Q: What is the target, and where does the binder sit?

A: It is a DUF3168 domain-containing protein from Mesorhizobium. The binder, an antibody Fv, covers a patch of loops and neighboring helices. The structures here are modeled and every effect on binding is a prediction, with nothing measured.

Q: Here is the target: MTLSSEFQQRLRDIDPPLFRLVAGAAAWASLNGEPKTTPAAFVLVEEEHSGENERMTGNVLQRTEADVAVIIVTRNVSDATGGAAADDIEILKEAVRGALIGFEPTSVNNADVVEHISSNLLKAKNGHVWQRELFGAGYYLVEKS

And the starting binder: VH: QVQLQESGPGLVKPSETLSLTCTVSGFSKPNPSDHWVRQAPGKGLEWLGVIIPRGWTFYNTPFTSRLTISVDTSKNQFSLKLSSVTAADTAVYYCARVEYGGFVHWGQGTLVTVSS VL: EIVLTQSPDFQSVTPKEKVTITCRASQSVDDELHWYQQKPDQSPKLLIKHANQLVSGIPSRFSGSGSGTDFTLTINSLEAEDAATYYCQQKYDYISTFGQGTKLEIK

Co-folded model of the target and the binder:
Amino acid sequence: MTLSSEFQQRLRDIDPPLFRLVAGAAAWASLNGEPKTTPAAFVLVEEEHSGENERMTGNVLQRTEADVAVIIVTRNVSDATGGAAADDIEILKEAVRGALIGFEPTSVNNADVVEHISSNLLKAKNGHVWQRELFGAGYYLVEKS
Amino acid sequence: QVQLQESGPGLVKPSETLSLTCTVSGFSKPNPSDHWVRQAPGKGLEWLGVIIPRGWTFYNTPFTSRLTISVDTSKNQFSLKLSSVTAADTAVYYCARVEYGGFVHWGQGTLVTVSS
Amino acid sequence: EIVLTQSPDFQSVTPKEKVTITCRASQSVDDELHWYQQKPDQSPKLLIKHANQLVSGIPSRFSGSGSGTDFTLTINSLEAEDAATYYCQQKYDYISTFGQGTKLEIK
């Protein structure tokens, strides 16, 4: 299990299920225009930054910070009925944050709990809204024995 | 251990409002969602609706005009109100909580009879 | 609305036999299909989650299979205590639905 796939599973486990599609970098890279099904969430590990080795002797141990983006794509609807509420970007943002903030990844060593970093609109076109939700994940890289 | 318990009147007159409370005790996984399900005598299970963190609600289509689900976090309770009831609303009402995709925690159920 | 149709509605079975119950969805629900057991005057009990994942504490004679639209619950060697009504449920859509139920009775 990778950090990206663990984030994806957290999003797939949102109850009630709000996302028709949850995918990673491969699907994102293959995307031509809007996804066929919405609401959609794409999980991208955008950056990993490692500090210096923290051990003077023994196996290498490095603190690492990952920036993990969740790109939410949904149709831009004008009313808040049952189905329209499920497409509402504000509800989708809050559901993603509820699933991810405070969870402790197990796919990496000694992870800190996930924190929200930022949110920004990427684009709004062709009847769709594209929102980026950025999360921080801290963990350790260790030398394999 | 998470435990759920329904409470409320067992008899409601037609056209009145059915009102039930589910009390939650124990600890559950983060970000719980709380559902109401009912079962008419001799019939199958019918999902009514859900309330999620921050108070958002989703209702089964036939009930959108009559159903209200609410939460009181200070009392660890969530509630169901169903207005304008008829004999067709006679059922056992369950509250349920999701863990890992399924309804893992159920209340014992409470029978509500709608009768004049 | 996603309709779940179970088959059979009712089955009378002999202990130790293999029992198969089916659930068919009106559209794909991927693996978001769950199975419950309900005994008379009791709350439903989750048996299988995500089509084929046995819930902790449930006897290994229970298993689930399928994906998309066609799902199966199997009881490999029926015991007397398995007399109950069984329901499938989809949680693919935010409006969840249940199958109509399959009642198992011991001969």

How do they meet?

A: Numbering runs sequentially along each chain; binder residues carry VH or VL, and the others are the target's. D15 hydrogen-bonds with VH S33 and VH H35 and forms a salt bridge with VL K91. Hydrophobic side chains surround P16. VL Y92 lies against R20, and VH R54 pairs with E94. Each mutant is built on and compared with the template, the best design so far.

Q: Do VH S28P and VH Y100P make this binder stickier?

A: Yes, stickier by prediction, and this becomes the template. VH P100 rests against D13, where the tyrosine has no steady contact. VH 28 makes none either way. Prolines may stiffen these loops, but neither edit can be credited alone.

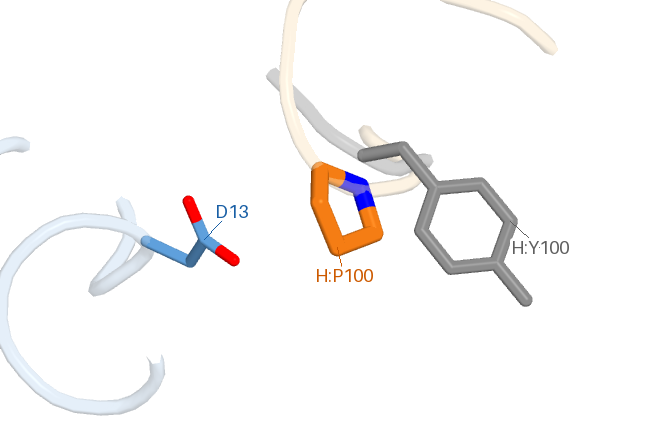
VH Y100P, with the old side chain gray, the new one orange and target D13 blue. These views use one predicted model apiece and draw its polar contacts as dashes; the text counts only contacts that most of the models share.

Q: Briefly: VH W56D and binding?

A: Impairs it, in the model. Both residues touch I91, but VH R54 loses its salt bridge to E94. An acid probably suits this greasy, partly acidic patch poorly.

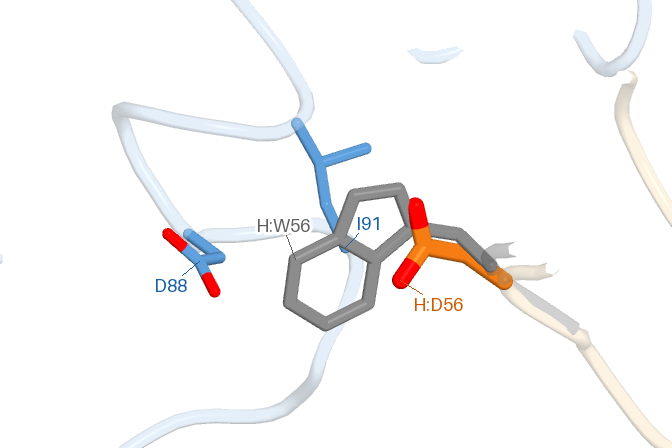
VH W56D with target D88 and I91.

Q: Judge the mutant with VH V98R and VL Y92D: does binding drop?

A: Yes, predicted binding drops sharply. In the template VH V98 touches D15 and VL Y92 touches R20. The mutant cannot be placed reliably, so contacts cannot assign blame.

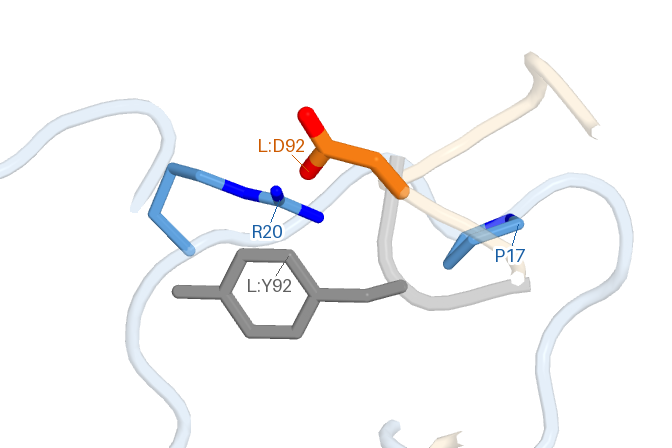
VL Y92D laid onto the template's pose, with target P17 and R20.

Q: What happens to binding when the binder carries VH F58V?

A: It is expected to deteriorate greatly. The ring spans P16, L18, A85 and A86, while valine only grazes P16. VH W56 takes over some of that surface, apparently without compensating.

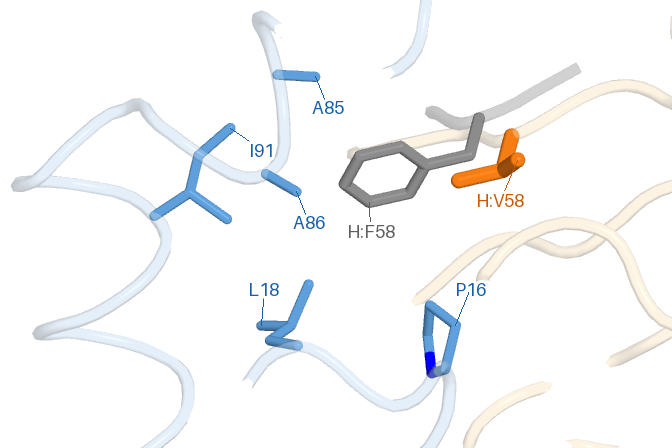
VH F58V with target P16, L18, A85, A86 and I91.

Q: After VH W56R and VL K91R, how well does it bind?

A: About as well as before, by prediction, so the template stays. VH R56 keeps the I91 contact and bridges to E94, while VH R54 loses that bridge, perhaps an even trade. VL R91 still pairs with D15.

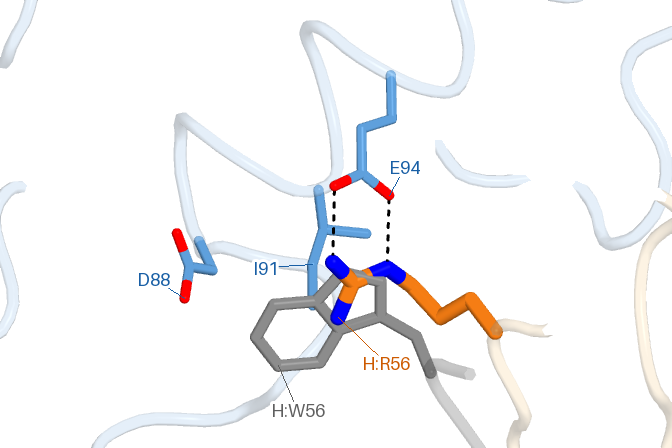
VH W56R with target D88, I91 and E94.

Q: Say whether VH V50Y with VL Y94I raises binding.

A: It doesn't; it lowers predicted binding steeply. Both original residues touch P16. Tyrosine may crowd that spot, but there is no trustworthy pose to show it.

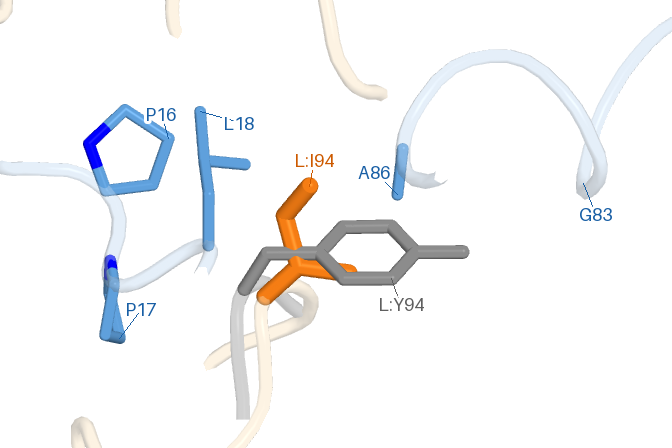
VL Y94I laid onto the template's pose, with target P16, P17, L18, G83 and A86.

Q: Do VL V29I and VL Y94L make it stickier?

A: Yes, stickier in the model, and both edits carry forward. VL L94 stays against P16 but gives up the tyrosine's A86 contact and hydrogen bond to the G83 backbone. VL 29 has no steady contact before or after. VH W56 newly reaches A84 and E90, so the pair's benefit may be indirect.

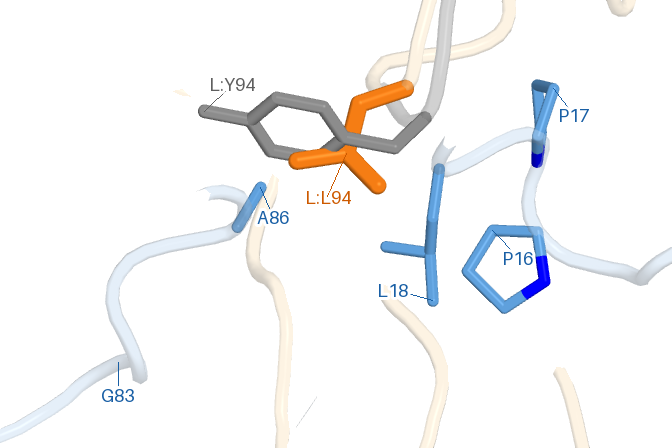
VL Y94L with target P16, P17, L18, G83 and A86.

Q: Briefly: VH R54S plus VL Y92M, and binding?

A: They are predicted to impair it. Serine loses the E94 salt bridge, and methionine trades packing against R20 for a backbone hydrogen bond. The whole binder also shifts, blurring each edit's share.

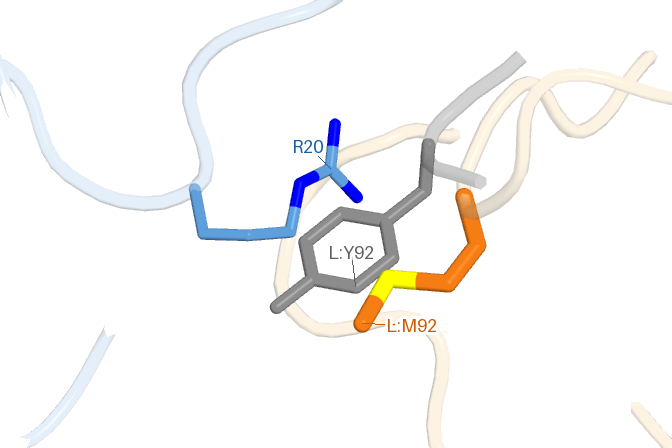
VL Y92M with target R20.

Q: Judge the VH F103K mutant: does binding drop?

A: No, computed binding climbs, making this the template. Neither residue steadily touches the target. Elsewhere, VL K49 gains a salt bridge and VL H50 a hydrogen bond to D13, which VH P100 releases, and VH S33 bonds to the D15 backbone. The effect seems indirect, perhaps through loop positioning.

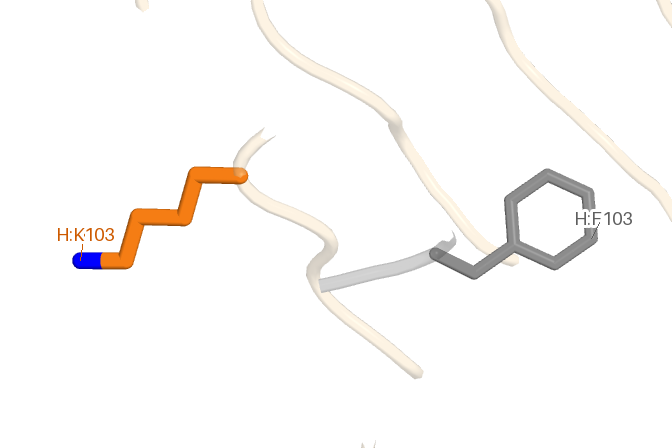
VH F103K, with the old binder laid onto the new pose and no target residue near enough to draw.

Q: What happens when it carries VH F58Y and VL K91R?

A: Modeled binding deteriorates. VH Y58 keeps P16 but loses A86, and VH V50 slips off P16. VL R91 retains the D15 bridge and adds a bond to the I14 backbone, which apparently cannot offset the lost packing.

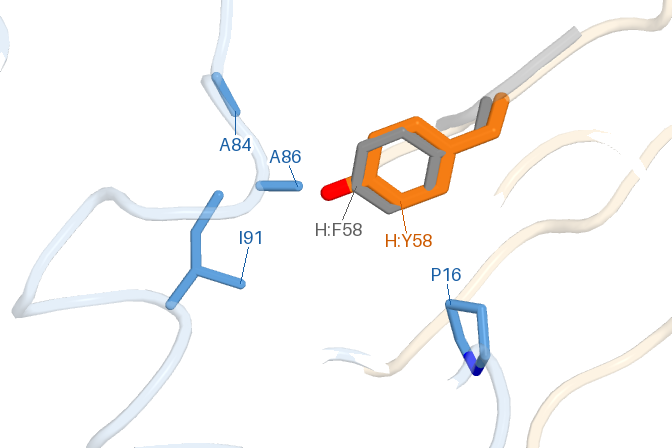
VH F58Y with target P16, A84, A86 and I91.

Q: After VH G102H, how well does it bind?

A: Less well than before, the prediction says. Histidine leans on D13, which glycine only brushes, but VH V50 loses P16. The added bulk may nudge the binder out of place.

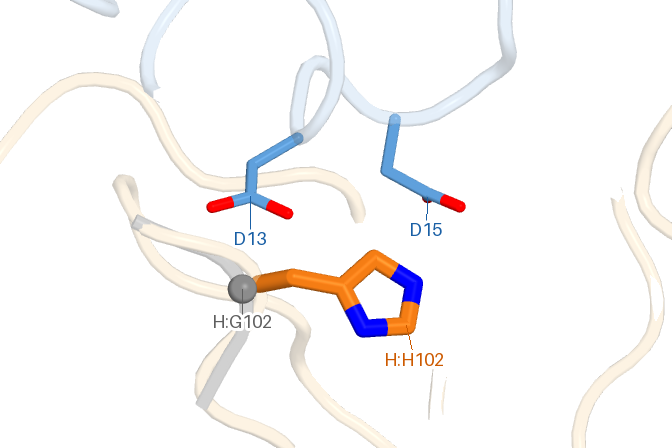
VH G102H with target D13 and D15.

Q: Say whether VH P100K with VH G102F raises binding.

A: It doesn't; computed binding falls a long way. Both original residues only skim the target. Lysine bonds to the I101 backbone but brings positive charge near R10, a likely repulsion. Phenylalanine presses on D13, while VH V50 loses P16 and VH W56 loses E94.

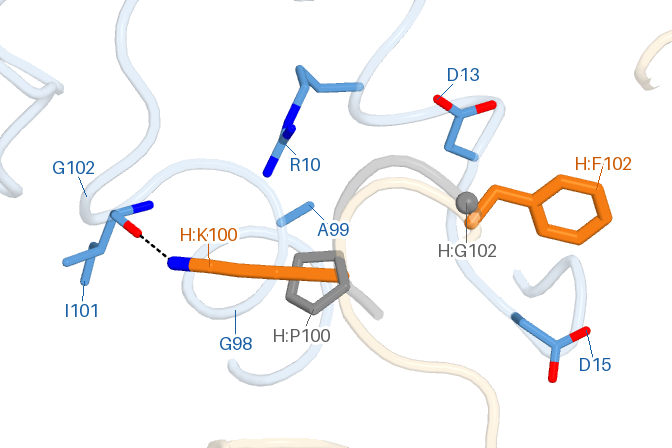
VH P100K and VH G102F with target R10, D13, D15, G98, A99, I101 and G102.

Q: Do VH S33R and VH F58I make it stickier?

A: No, less sticky by prediction. Arginine keeps serine's bond to the D15 backbone but loses the one to its side chain. Isoleucine holds P16 without reaching A86, and VH V50 and VH I52 both leave P16. Either edit could be responsible.

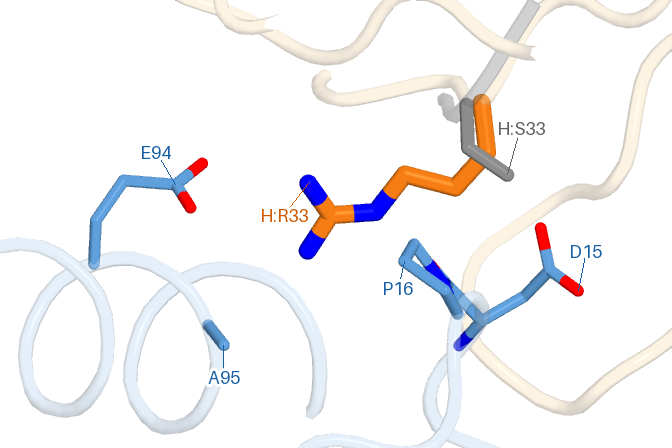
VH S33R with target D15, P16, E94 and A95.

Q: Briefly: VH V50K and binding?

A: Impairs it severely, in the model. Valine sits against P16, whereas the lysine mutant has no dependable placement. A long, charged side chain probably fits badly in this nonpolar spot.

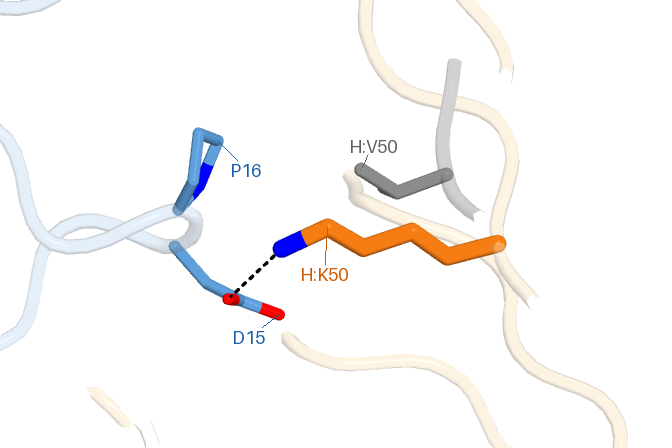
VH V50K with target D15 and P16.

Q: Judge the VL Y92V mutant: does binding drop?

A: Yes, it is expected to drop. Valine still touches R20, but the backbone hydrogen bond goes. VH V50 also loses P16 and VH F58 loses A86, which seems to outweigh new contacts at R12 and P17.

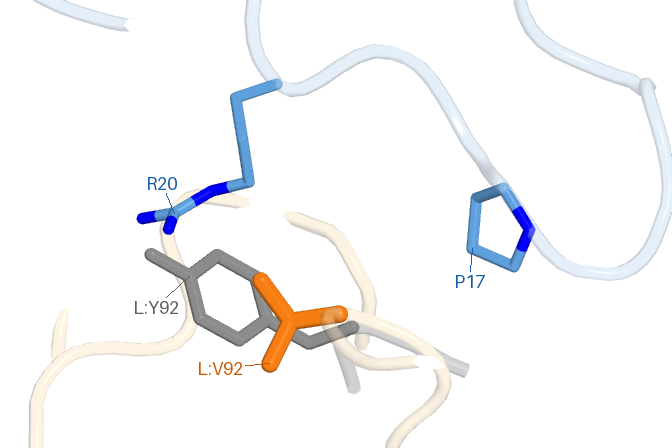
VL Y92V with target P17 and R20.

Q: What happens when it carries VH S33K and VL Y92F?

A: Predicted binding deteriorates badly. The template's residues hydrogen-bond to D15 and R20, respectively. Lysine may be too long for serine's place, but the mutant's pose is too uncertain to tell.

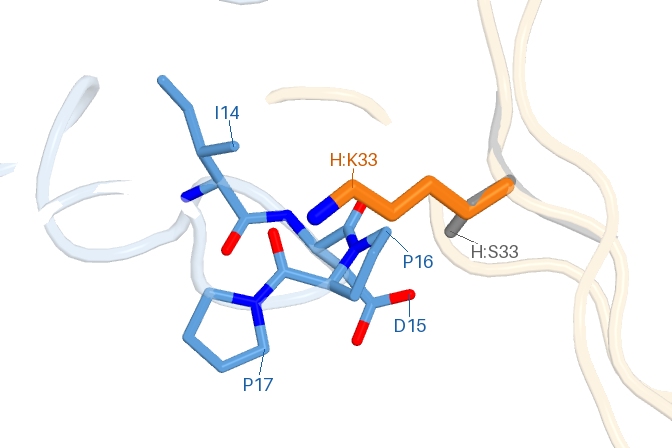
VH S33K laid onto the template's pose, with target I14, D15, P16 and P17.

Q: After VH P100E, how well does it bind?

A: Far less well than before, by prediction. Both residues only graze R10 and G98, and VL D93 even gains a salt bridge to R20. The contacts don't explain the loss; proline may matter for loop shape.

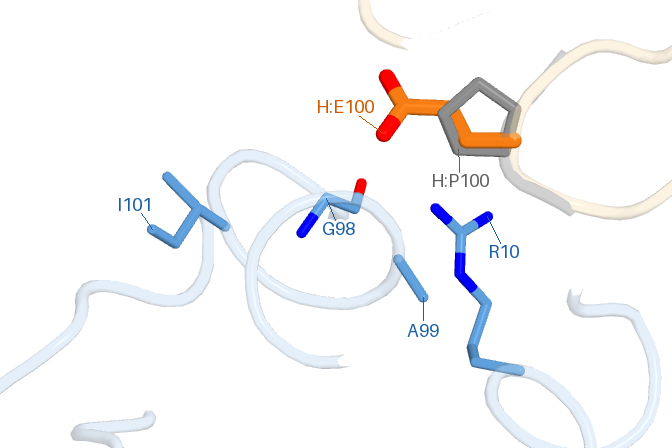
VH P100E with target R10, G98, A99 and I101.

Q: Which design is best overall?

A: The one carrying VH S28P, VH Y100P, VH F103K, VL V29I and VL Y94L. It is predicted to bind far better than the start, with a confidently modeled interface. Its sequence: VH: QVQLQESGPGLVKPSETLSLTCTVSGFPKPNPSDHWVRQAPGKGLEWLGVIIPRGWTFYNTPFTSRLTISVDTSKNQFSLKLSSVTAADTAVYYCARVEPGGKVHWGQGTLVTVSS VL: EIVLTQSPDFQSVTPKEKVTITCRASQSIDDELHWYQQKPDQSPKLLIKHANQLVSGIPSRFSGSGSGTDFTLTINSLEAEDAATYYCQQKYDLISTFGQGTKLEIK

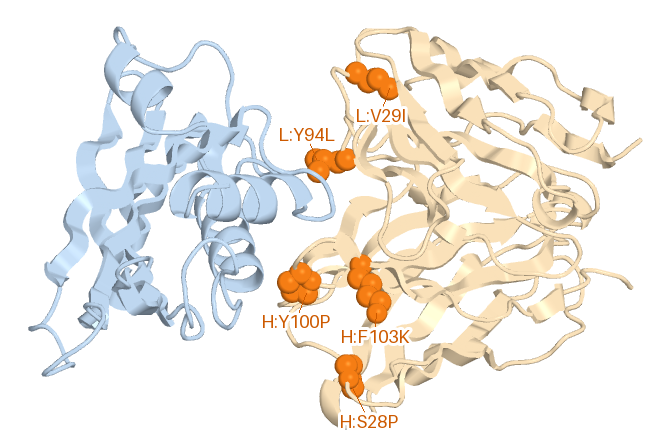
The final complex, target pale blue and binder pale orange, with side chains that differ from the start as orange spheres.

Q: What does this target want from a binder?

A: The predictions favor polar partners for its aspartates: small VH S33, VH H35 and positive VL K91 at D15, with VL K49 and VL H50 at D13. Around P16 they favor nonpolar side chains, namely VH V50, VH I52, VL L94 and the ring of VH F58. At the flanks, VH R54 and VH W56 supply positive charge and a broad surface for E94 and I91, while VL Y92 covers R20. Proline at VH 100 and lysine at VH 103 are preferred despite little direct contact.

They argue against an acid at VH 56, charge at VH 50 or VH 100, smaller side chains at VH 58 or VL 92, and bulk at VH 102 and possibly VH 33. Every mutant seen to pull VH V50 off P16 is predicted to bind worse, whatever contacts it adds.